# Side-chain choices in a nanobody designed against a phage protein

The target was a phage protein, or possibly one domain of it: MNNTIENVKITKTFLGREDHGILTCYLTVEGYGFGVSIGGYCLDKYDEHKKKRVAFHKSFELIDRILEVAGANSWEELQGKYIRVKSNGFGGRVTKIGNLIKDDWLDFDTFFKEETDE

The starting binder was this nanobody (VHH): EVKLVESGGGLVQPGGSLRLSCAASGSSSILALMGWYRQTPGKQRDLVADIFVEGNAHYGDSVKGRFTISRDNTKNTVYLQMNSLKPEDTAVYYCYGVSLDQTIYWGQGTQVTVSS

The site combined the target's N-terminal residues N2 to N7, strand residues including Y82 and R84, and the loop from N99 to D103, which offered both hydrophobic and charged side chains. Numbering is sequential along each chain and follows no antibody scheme.

All structures and effects here came from a prediction model, and real binding may differ. Each mutant was built from and compared with the best design so far, called the parent.

## The CDRs against the target's N99–D103 loop

Our model suggested that N56S+Y96K severely hindered recognition of the target. In the parent, N56 in CDR2 hydrogen-bonded to target D103, and Y96 in CDR3 to target N7. Serine may have been too short and lysine a poor substitute for the ring, but the mutant could not be placed reliably, so neither idea could be checked.

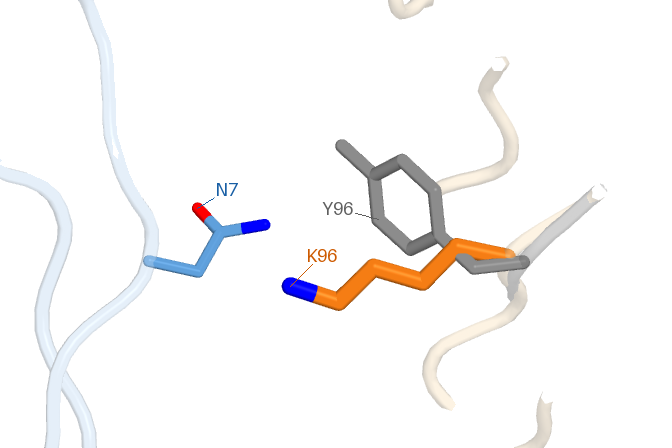
Y96K near target N7, overlaid on the parent's pose, with the old side chain gray, the new one orange and target residues blue. Each close-up shows one of several predicted models, with close polar atoms joined by dashes; the text follows the consensus of the predictions, so the two can differ.

The status of A32P+Q102W was that predicted affinity improved, making this mutant the parent. Proline in CDR1 lay against target I101, as alanine had. Q102 had also rested on I101, whereas tryptophan extended to target A70, G71, N99 and L100. Covering that surface with a broad ring plausibly helped, although the substitutions were not tested separately.

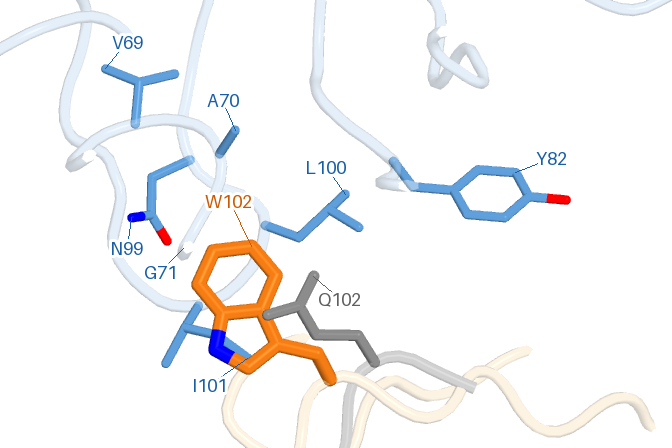
Q102W among target A70, G71, N99, L100 and I101.

F52V+N56F, applied to this parent, yielded a much looser predicted binder. F52 had lain across target R84 and L100 to D103, while N56 bonded to D103. No dependable complex emerged, but valine would cover less of the loop, and phenylalanine could not replace asparagine's hydrogen bond.

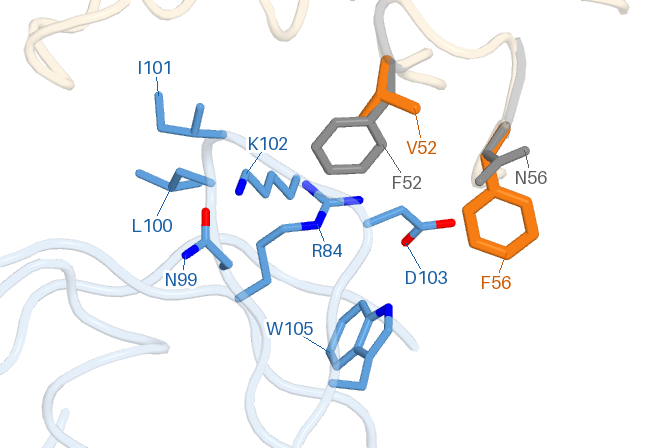
F52V+N56F overlaid on the parent's pose, near target R84, I101 and D103.

For P32G+I104Y, the call was that predicted binding went sharply down. Glycine only grazed target I101, and binder Q44 lost contact with target G33. Tyrosine kept isoleucine's contact with target Y82 and added L100, so lost packing or extra flexibility at glycine seemed the likelier cause.

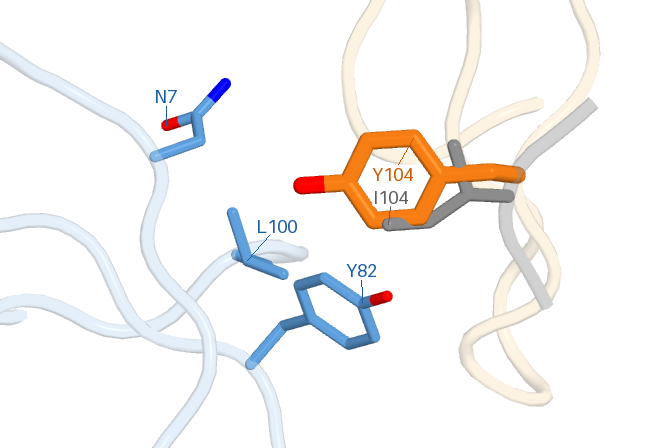
I104Y beside target N7, Y82 and L100.

With F52Y+I104W, modelled affinity rose, and both substitutions were carried forward. Y52 kept a ring against the target loop while adding hydrogen bonds to target R84 and the backbone of N99 and K102. W104 reached beyond target Y82 to N7 and L100. The added hydroxyl, the broader ring or both could have supplied the gain.

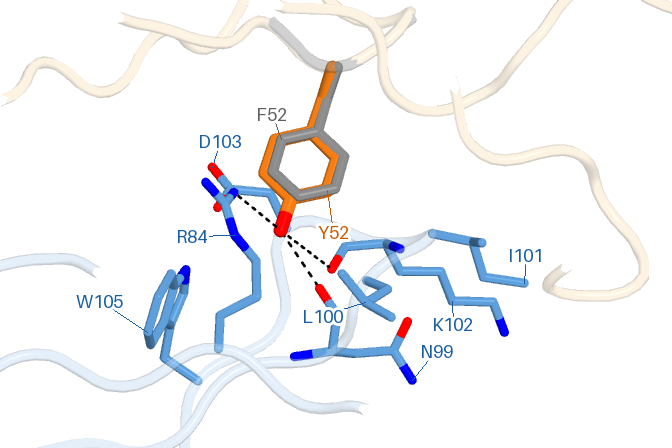
F52Y beside target R84 and the N99–D103 loop.

The model suggested that Y52I greatly impaired recognition. Isoleucine offered neither the flat ring that had rested on target I101 to D103 nor the hydrogen-bonding hydroxyl. The mutant's placement was uncertain, but hydrophobicity alone appeared insufficient here.

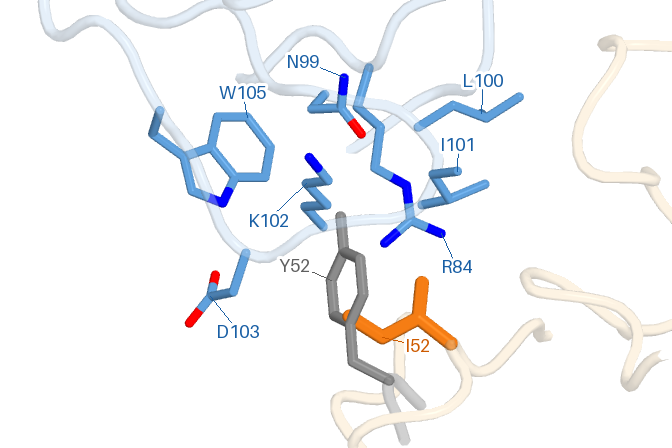
Y52I beside target R84, N99, I101 and K102.

The verdict on P32F+Y96T was a predicted affinity far below the parent's, with no trustworthy binding geometry. Phenylalanine may have crowded target I101 where proline had fitted, and threonine was probably too short to reach Y96's partner, target N7.

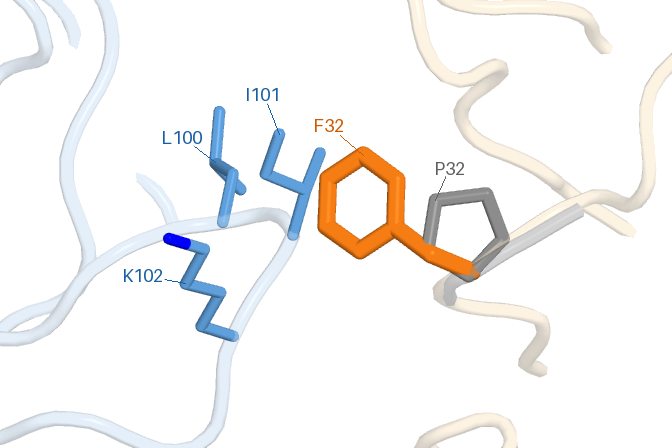
P32F overlaid on the parent's pose, near target L100, I101 and K102.

L33I+W102Y yielded a binder predicted to be about equivalent to the parent, which was retained. Binder residue 33 moved from target L100 to I101. Tyrosine gave up tryptophan's contacts with target A70 and G71, but stayed on L100 and I101 and hydrogen-bonded to N99. Elsewhere, binder V98 gained contacts with that loop while H58 lost those with target K86, D103 and W105, so the changes may have cancelled out.

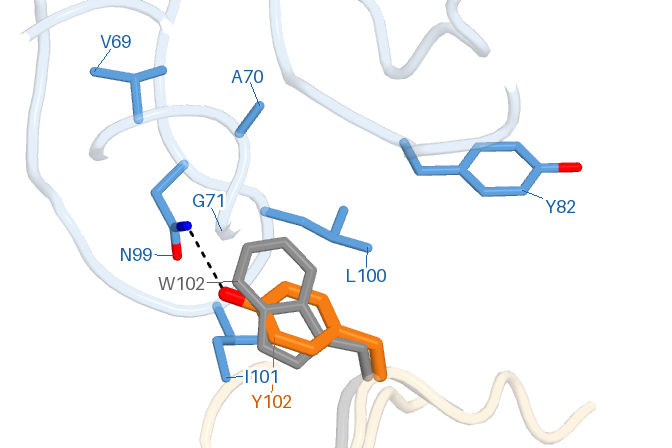
W102Y among target A70, G71, N99, L100 and I101.

## Around target R84 and N7

The call for D50N+W104F was a steep drop in computed binding. D50 in CDR2 had formed a salt bridge with target R84, which neutral asparagine could not preserve. Phenylalanine also offered less surface than W104 had spread over target N7, Y82 and L100. Without a reliable complex, either loss remained a possible explanation.

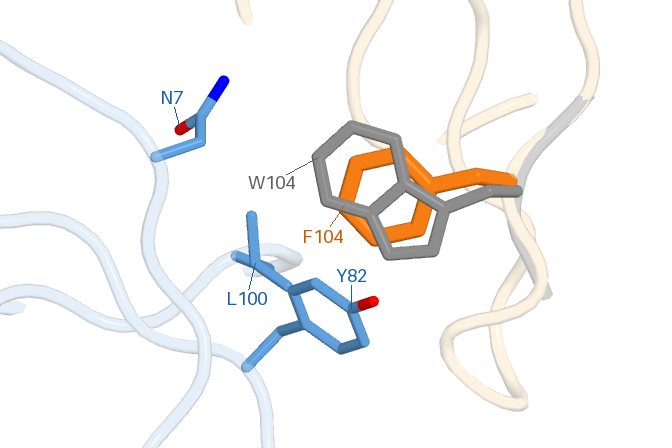
W104F overlaid on the parent's pose, near target N7, Y82 and L100.

With L33N+Y52Q, expected affinity fell heavily, and the model found no convincing arrangement. L33 had touched target L100, and Y52 had linked target R84 to the loop backbone. The amides could still form hydrogen bonds, but probably could not replace the packing of leucine and an aromatic ring.

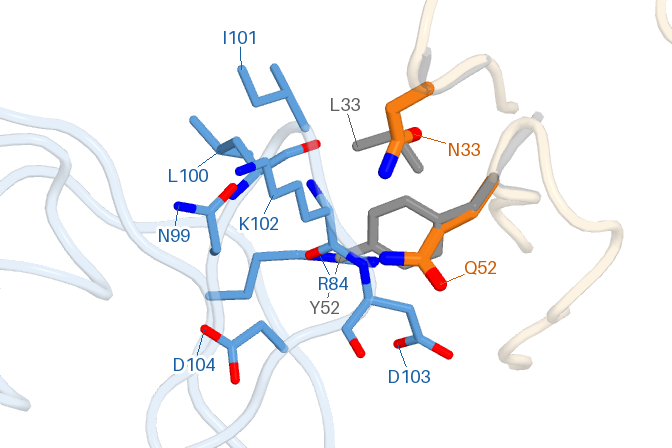
L33N+Y52Q overlaid on the parent's pose, near target R84, L100 and K102.

Our model indicated that D50Y+W102F strongly hindered recognition. Tyrosine replaced the charge facing target R84 with bulk, while phenylalanine shrank the ring that had spanned target A70 to the N99–I101 stretch. The pose was unresolved, but since a smaller ring at 102 had been tolerated in L33I+W102Y, D50Y was the stronger suspect.

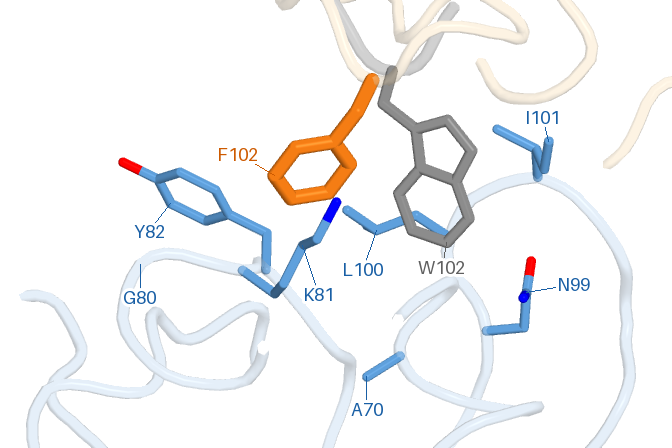
W102F overlaid on the parent's pose, near target A70, Y82, L100 and I101.

The status of L33T+Y96W was much diminished predicted affinity. Threonine exchanged leucine's packing against target L100 for a hydrogen bond to its backbone. Tryptophan lost Y96's bond to target N7 and only brushed N7 and L100. Binder L47 and D61 also lost hydrogen bonds to target N3, as did H58 to target K86, suggesting a wider disturbance.

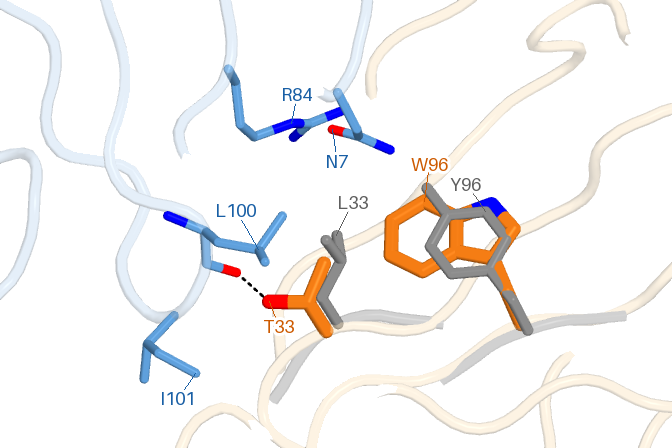
L33T+Y96W beside target N7, R84, L100 and I101.

Y52F, applied alone, yielded a far looser binder in the model. Phenylalanine still lay against target R84 and the loop, but tyrosine's hydrogen bonds were gone. The pose shifted, and bonds to target N3 and K86 disappeared too. Because only the hydroxyl had been removed, this was the cleanest evidence that it helped hold the interface in register.

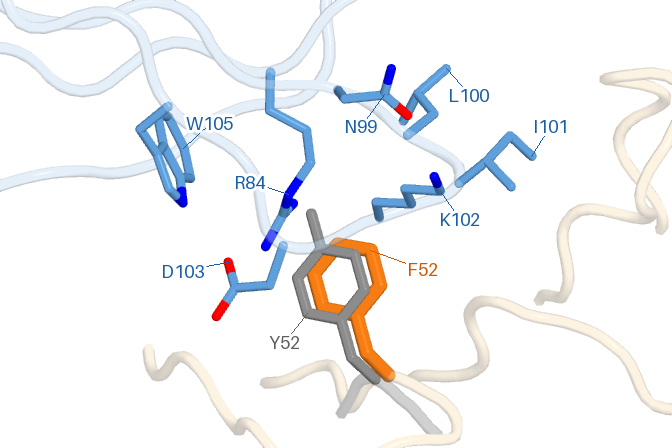
Y52F beside target R84, N99, K102 and D103.

For Y52R+Y96P, the call was that modelled binding went far down, leaving no credible pose. Arginine would have put a positive charge near Y52's partner, target R84. Proline could not keep Y96's bond to target N7 and may have distorted the base of CDR3.

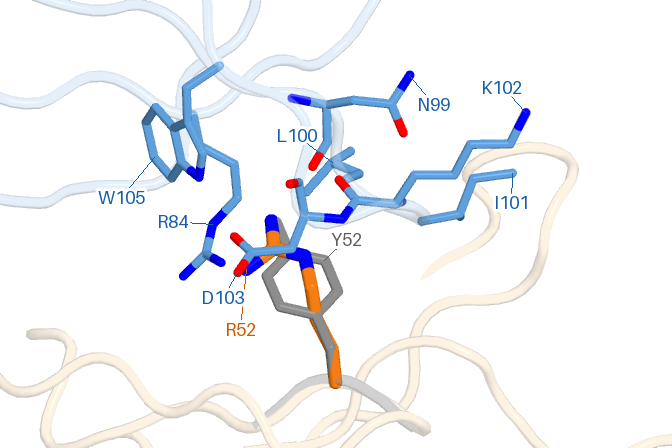
Y52R overlaid on the parent's pose, near target R84 and the N99–D103 loop.

## The CDR2 and CDR3 flanks

With H58Y, predicted affinity rose, and this mutant became the parent. Histidine in CDR2 had touched target I5 and W105 and hydrogen-bonded to K86 and D103. Tyrosine packed against all of these, with hydrogen bonds to D103 and W105. The longer side chain apparently filled this mixed polar and hydrophobic patch better, despite losing the K86 bond.

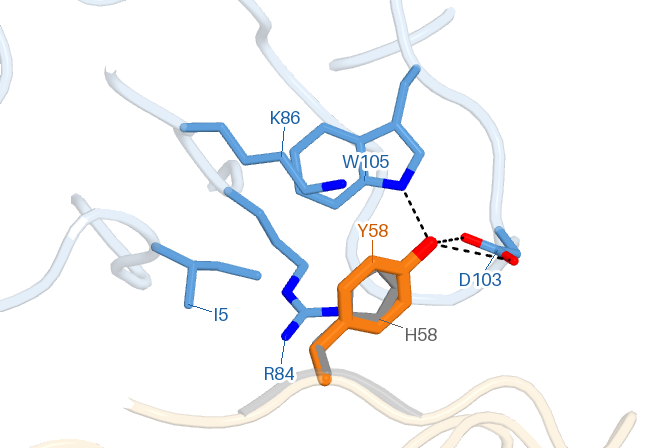
H58Y among target I5, K86, D103 and W105.

The model suggested that Y96Q+W102S greatly weakened recognition. Glutamine only skimmed target N7, where tyrosine had hydrogen-bonded, and serine replaced tryptophan's broad coverage with faint contacts to target Y82, L100 and I101. Binder L33 and Y37 also lost packing, and a hydrogen bond to target N3 was lost at L47 but gained at D61. Removing both rings probably left too little surface buried.

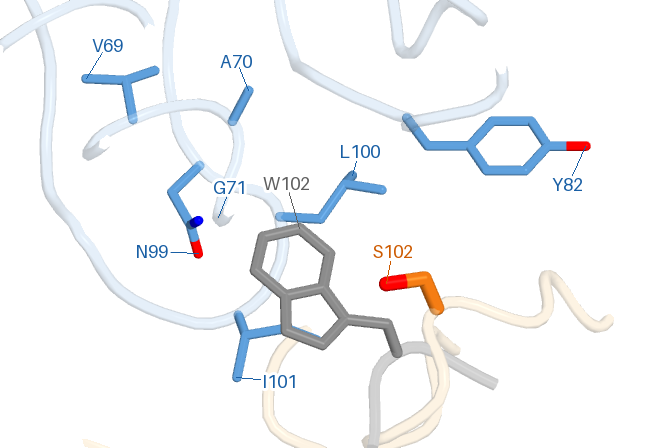
W102S among target A70, Y82, L100 and I101.

The verdict on Y58E was a large loss of predicted affinity. The mutant could not be positioned with confidence. Glutamate lacked the ring that had covered target I5 and W105, and repulsion from target D103 may have outweighed any attraction to K86.

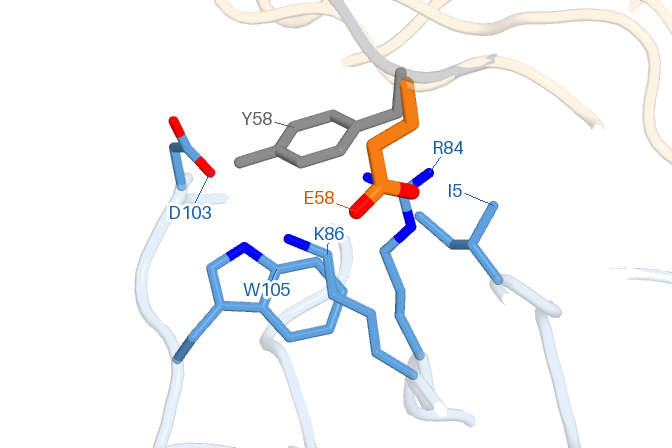
Y58E overlaid on the parent's pose, near target I5, K86, D103 and W105.

P32H+Y58R, applied to the same parent, yielded a much weaker predicted binder with no settled pose. Histidine may have fitted target I101 less well than compact proline, while arginine removed Y58's ring and would have brought a like charge toward target K86.

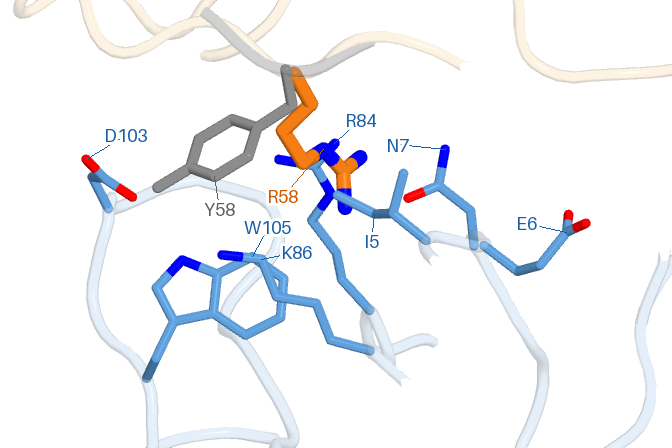
Y58R overlaid on the parent's pose, near target I5, R84, K86, D103 and W105.

## The whole interface

The best design carried A32P+F52Y+H58Y+Q102W+I104W. It was predicted to be far better than the start, with a confidently modelled interface.

Its sequence was: EVKLVESGGGLVQPGGSLRLSCAASGSSSILPLMGWYRQTPGKQRDLVADIYVEGNAYYGDSVKGRFTISRDNTKNTVYLQMNSLKPEDTAVYYCYGVSLDWTWYWGQGTQVTVSS

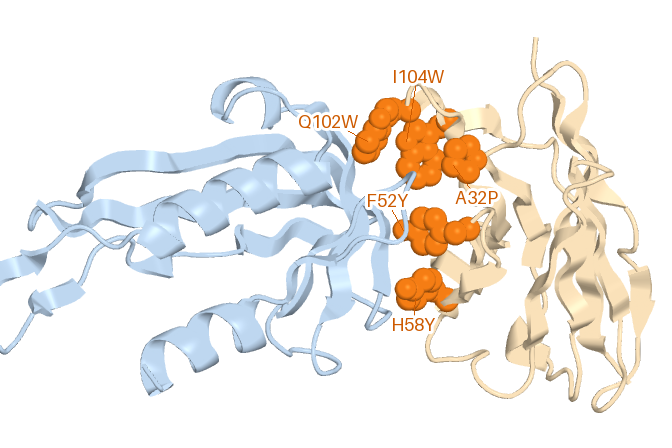
The final complex, with the target pale blue, the binder pale orange and side chains differing from the start as orange spheres.

The predictions most clearly favored tyrosine at binder positions 52 and 58, both tested by single substitutions. Y52 appeared to need its hydroxyl to link target R84 with the loop backbone, while Y58 combined packing and hydrogen bonding around target D103 and W105.

The remaining preferences rested on paired substitutions and were less certain. They favored large aromatics at binder 102 and 104 around target L100, a compact residue such as proline at 32, and an aliphatic one at 33. They also favored keeping binder D50, N56 and Y96 opposite target R84, D103 and N7, respectively. By these predictions, the things to avoid were non-aromatic residues at 52 or 58, loss of the charge at 50, glycine or bulky rings at 32, a tiny side chain at 102, and replacement of Y96.